# Reshaping a minibinder for an Hpt domain protein

The target was an Hpt domain-containing protein from Lutimaribacter. Its binding site combined an acidic helical surface, an exposed phenylalanine and a partly hydrophobic C-terminal tail.

Target sequence: MKTAEARDTSGQLEQAIEGLRQKFLRELDERIFAFEDAMAQIRNGSNTQHALRHIHAMAHKQAGIAPSLGFAQIGEISRDLEGKIEKTLSDPDCAEKHQAWHKSLELLLDEMEQQLPDLA

Starting binder, 91 residues: SEEEIGENFAVLYFLARKKYRELGEEEPEELFAELREAIKIFKAKAEGKKVEAEGLSKKEIALIIIEILMKIVKDMPELQKKVEEVKKKVQ

Nothing was measured in a laboratory: every structure and outcome here was computed. Each round made substitutions in the running best, initially the starting binder.

## The helical face around target F33 and E36

Round 1 changed Y to F at position 13, L to V at 15 and R to H at 17, all in binder helix 1. Y13 had touched target F33 and hydrogen-bonded to target E36, R17 had formed a salt bridge with that glutamate, and L15 had lacked a steady contact. Predicted affinity was lower than for the running best. No reliable pose emerged, possibly because both the hydroxyl and the positive charge facing target E36 were gone.

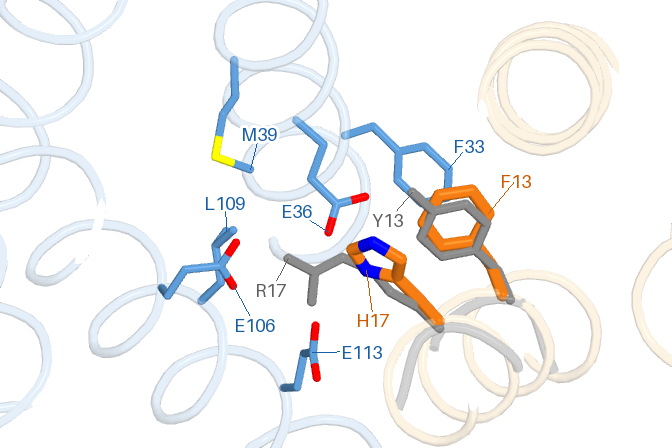
Y to F at 13 and R to H at 17 are overlaid on the earlier pose near target F33 and E36, with old side chains gray, new ones orange and target residues blue. Each close-up shows one of several predicted models, with close polar atoms joined by dashes; the text follows the consensus of the predictions, so the two can differ.

Round 2 changed R to L at position 36, in helix 2. The arginine had lain against target F33 and E36 and paired with target D37. The prediction flagged a drop in affinity, and the binder could not be placed confidently. Leucine is hydrophobic but shorter and uncharged, so arginine's reach or charge probably mattered.

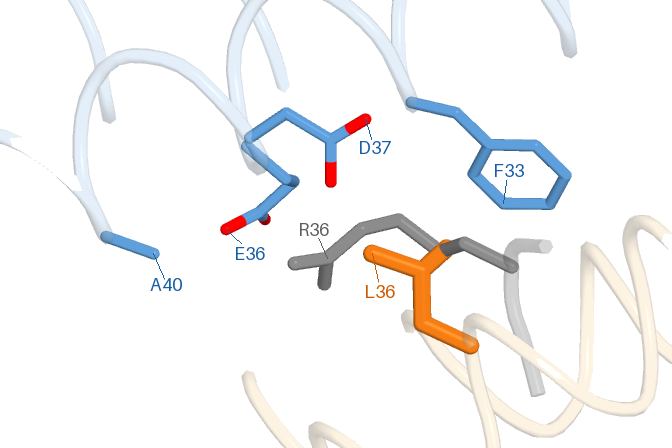
R to L at 36 is shown beside target F33, E36 and D37.

Round 3 changed N to L at position 8, K to D at 40 and K to R at 82. Binder N8 in helix 1 and K82 in helix 4 had touched target L119, while K40 in helix 2 had touched target F33 and paired with target D37. The combination was a predicted loss for binding, with no dependable pose. Aspartate may have repelled target D37, although its effect was not isolated.

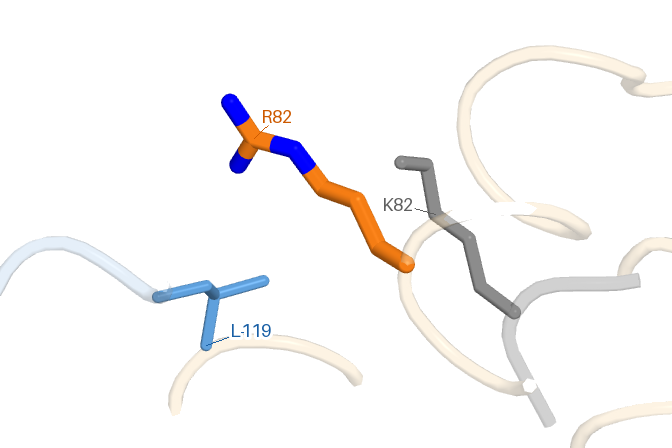
K to R at 82 appears beside target L119.

Round 4 changed R to E at position 17 and R to T at 36, replacing the salt-bridge partners of target E36 and D37. Modelling suggested poorer binding and left the pose uncertain. Reversing one positive charge and removing another plausibly made the binder less suited to this acidic face.

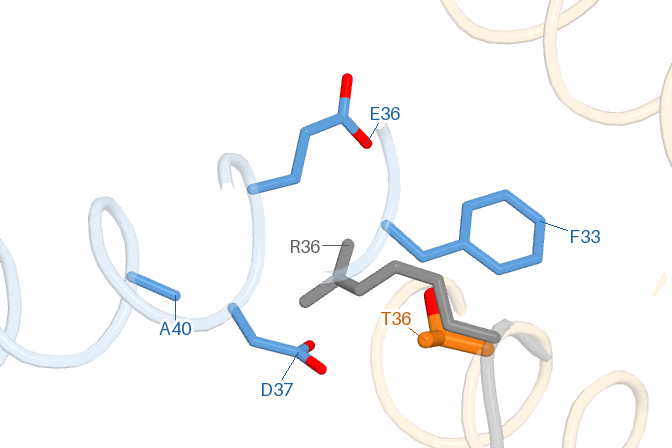
R to T at 36 is overlaid on the earlier pose near target F33, E36 and D37.

Round 5 changed Y to K at position 13, R to K at 21 and K to L at 89. Binder Y13 had contacted target F33 and E36, R21 had paired with target E106, and K89 had grazed target A120. This binder was predicted to underperform the running best. Its placement was unresolved, but losing the aromatic ring beside target F33 may have contributed.

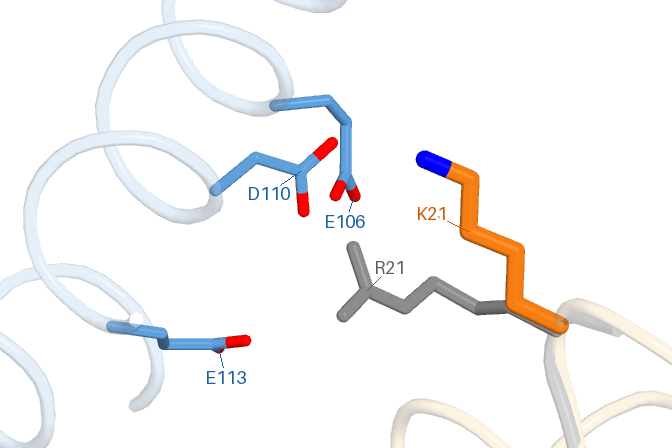
R to K at 21 is overlaid on the earlier pose near target E106, D110 and E113.

Round 6 changed N to Y at position 8, which had touched target L119, and Y to Q at 13, which had contacted target F33 and E36. Computed affinity was lower, and no convincing pose emerged. Extra bulk beside the tail or poorer packing at position 13 could have been responsible.

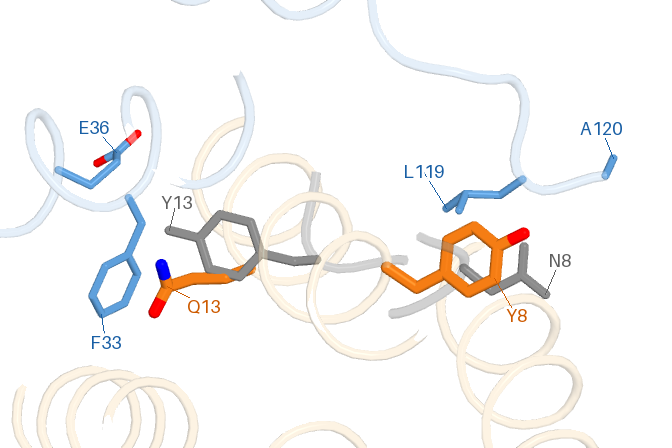
Y to Q at 13 and N to Y at 8 appear with target F33, E36, L119 and A120.

Round 7 changed R to H at position 36 and K to V at 40. Both old residues had rested against target F33 and formed salt bridges with target D37. Predicted affinity went down, with no trustworthy pose. Neither valine nor a mostly neutral histidine was likely to replace those charge pairs, and the starting binder remained the running best.

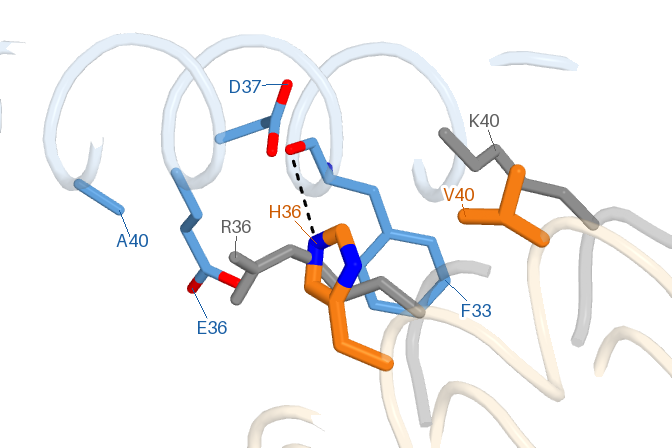
R to H at 36 and K to V at 40 are shown near target F33 and D37.

## Binder helix 1 and the target's C-terminal region

Round 8 changed E to Q at position 4, which had only brushed target A120, and R to K at 17, the partner of target E36. The pair was a predicted gain for binding and became the running best. Binder Q4 settled against target A120, binder N8 gained a hydrogen bond to that residue's backbone, and K17 kept the salt bridge. Removing a negative charge near the target's C-terminus may have helped, even though binder E37 now sat near the like-charged target D37. Neither substitution was tested alone.

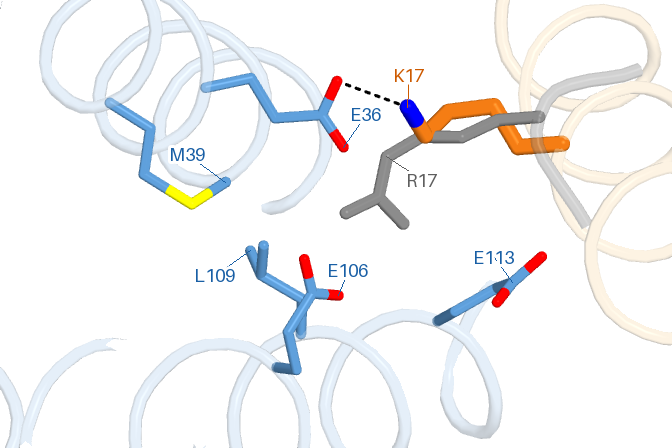
R to K at 17 appears with target E36, M39, E106, L109 and E113.

Round 9 changed F to Y at position 14 and R to H at 36. In the running best, F14 had touched target D29, I32, F33, E113 and L116, while R36 had met target F33 and paired with target E36 and D37. The calculation suggested much poorer binding and gave no reliable pose. The added hydroxyl may have fitted badly, but losing binder R36 had already been costly on its own.

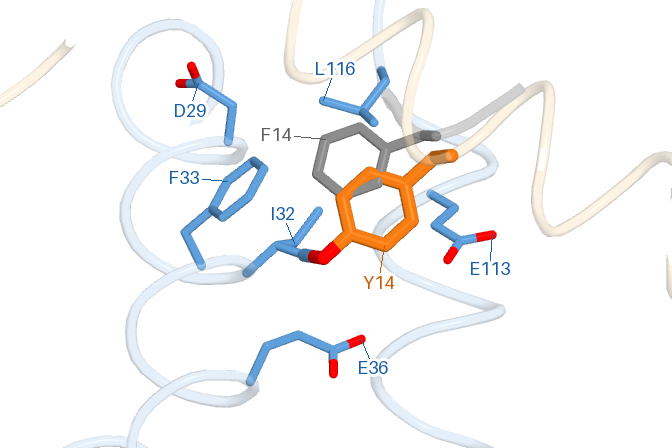
F to Y at 14 is shown among target D29, I32, F33, E113 and L116.

Round 10 changed E to D at position 7, F to V at 14 and K back to R at 17. Binder E7 had lacked a steady contact, F14 had reached from target I32 and F33 across to L116, and K17 had paired with target E36. This binder was predicted to outperform the running best by a wide margin, and replaced it.

Binder V14 covered a smaller patch at target E113 and L116, binder K18 now also touched that glutamate, and R17 retained its salt bridge. Binder E37 no longer sat close to target D37, although binder D7 approached the similarly charged target D29. The smaller valine may have let the helix seat more comfortably, but the three substitutions could not be separated.

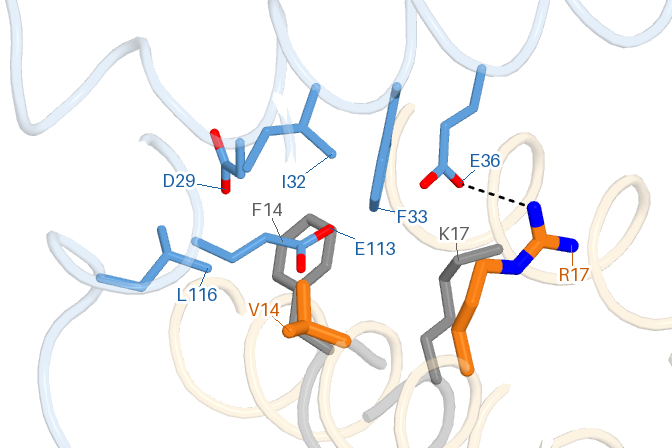
F to V at 14 and K to R at 17 appear with target F33, E36, E113 and L116.

Round 11 changed A to Y at position 10, which had rested against target D29, and K to R at 82, which had touched target L119. Predicted affinity was much lower. Binder Y10 reached target D29, E30 and F33, but the pose shifted: binder Q4 lost target A120, and binder N8 and R82 no longer held target L119. The large ring may have levered the binder away from the tail, gaining local contacts at the expense of distant ones.

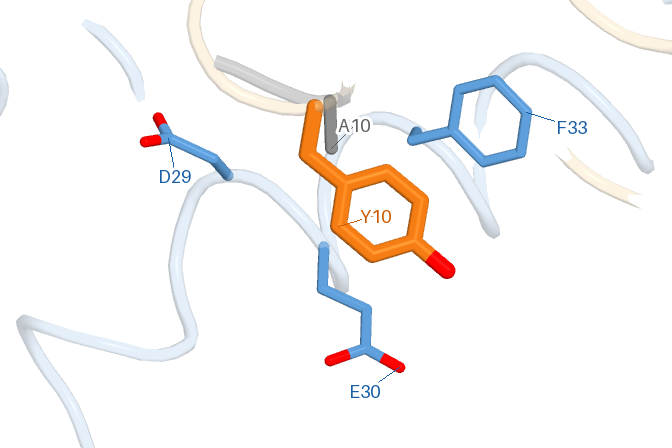
A to Y at 10 is shown near target D29, E30 and F33, with the old binder overlaid on the new pose.

Round 12 changed V to K at position 11, where valine had touched target L119. The prediction flagged a rise in affinity, and K11 was carried forward. Lysine kept that contact and binder D7 gained one with target P117, while binder R36 lost its salt bridge to target E36. Lysine's hydrocarbon stem can lie against leucine, and its charge probably suited the acidic surroundings, although it formed no salt bridge of its own.

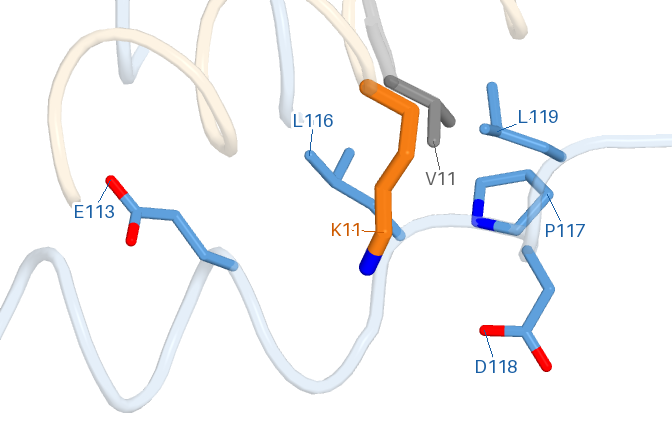
V to K at 11 appears beside target E113, P117, D118 and L119.

## Across the interface, from the helical face to the tail

Round 13 changed Y to L at position 13, where tyrosine had lain against target F33 and E36. The substitution was predicted to be about neutral for binding and was not kept. Leucine retained only the contact with target F33. Binder R36 regained its salt bridge to target E36, while binder K18 lost one to target E113. Hydrophobic packing thus seemed sufficient at position 13, at least in this background.

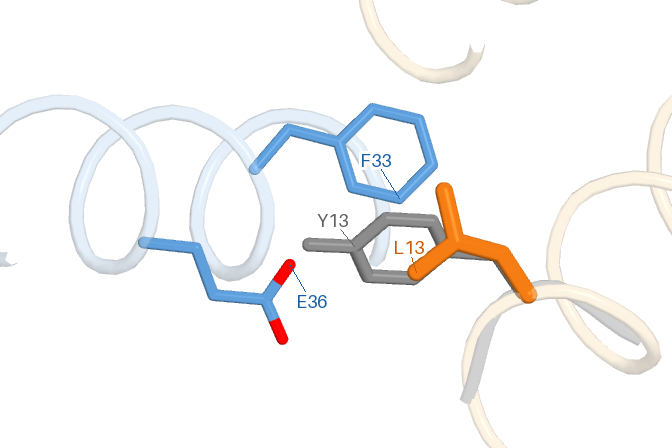
Y to L at 13 is shown beside target F33 and E36.

Round 14 changed K to E at position 11, R to K at 21 and R to Y at 36. Binder K11 had touched target L119, R21 had grazed target E106, and R36 had contacted target F33 and E36 while pairing with target D37. Modelling suggested far weaker binding, with no settled pose. Adding an acid and removing the arginine at 36 probably both worked against the negative target surface.

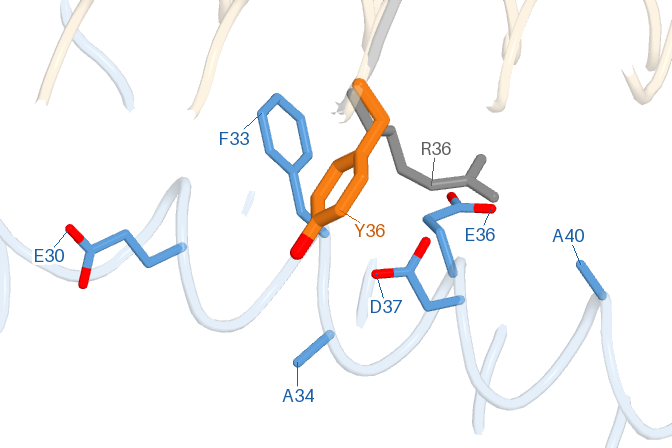
R to Y at 36 is overlaid on the earlier pose near target F33, E36 and D37.

Round 15 changed N to F at position 8, K to E at 11 and K to R at 82. All had touched target L119, and N8 had also hydrogen-bonded to the backbone of target A120. This binder was predicted to fall far short of the running best and could not be positioned reliably. Phenylalanine's side chain cannot make that hydrogen bond, and glutamate may have been repelled by nearby target acids.

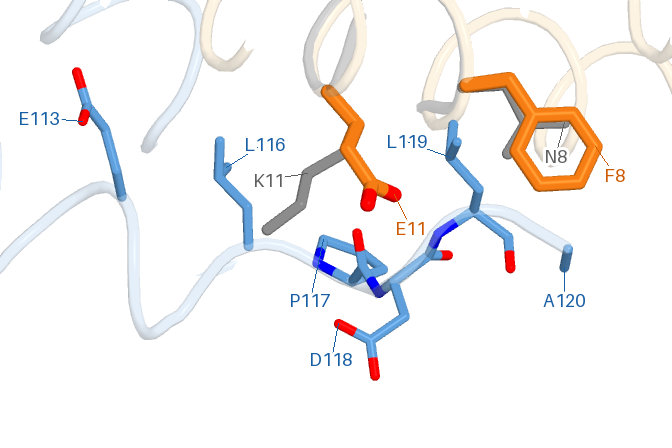
K to E at 11 and N to F at 8 are overlaid on the earlier pose near target D118, L119 and A120.

Round 16 changed E to R at position 29 and R to Y at 36, helix 2 residues that had formed salt bridges with target R43 and D37, respectively. Computed affinity was much lower. Binder R29 merely brushed target N44, Y36 touched only target F33, and K18 lost its salt bridge to target E113. Aromatic contact apparently could not compensate for the missing charge pairs.

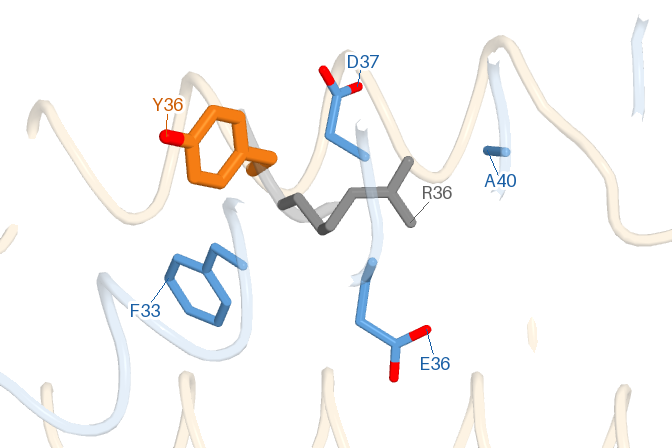
R to Y at 36 appears with target F33, E36, D37 and A40.

## The whole interface

The best design overall came from round 12, with a confidently modelled interface and far better predicted binding than the start. It carried E to Q at position 4, E to D at 7, V to K at 11 and F to V at 14.

Final sequence: SEEQIGDNFAKLYVLARKKYRELGEEEPEELFAELREAIKIFKAKAEGKKVEAEGLSKKEIALIIIEILMKIVKDMPELQKKVEEVKKKVQ

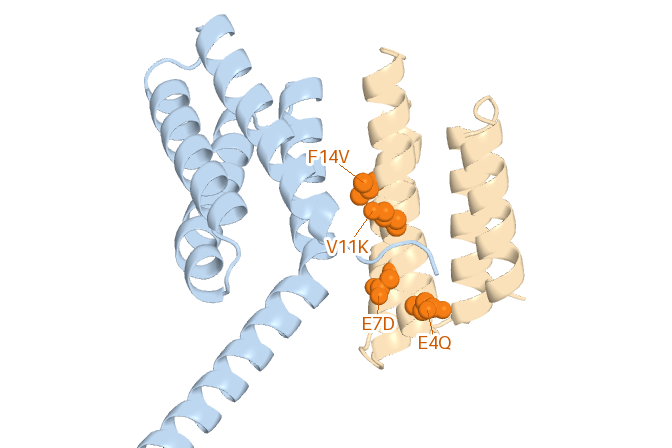
The final complex shows the target in pale blue and the binder in pale orange, with side chains that differ from the start as orange spheres.

The predictions favored positive side chains facing the target's acids: binder R17, K18 and K43 met target E36, E113 and D29, respectively, and binder R36 and K40 met target D37. Among these, the evidence was clearest for R36. Binder E29 supplied the opposite charge for target R43. Around target F33, the favored design packed binder I39 and a hydrophobic residue at 13, where tyrosine and leucine fared similarly.

Toward the target's tail, the predictions favored lysine at binder position 11, alongside a neutral Q4, a hydrogen-bonding N8, and L12 and K82 against target L119. Compact residues at binder positions 10 and 14 were also favored, though only in combined substitutions. The variants to avoid, by these predictions, were those that removed binder R36, placed acids at 11 or 40, or added large rings at 8 or 10.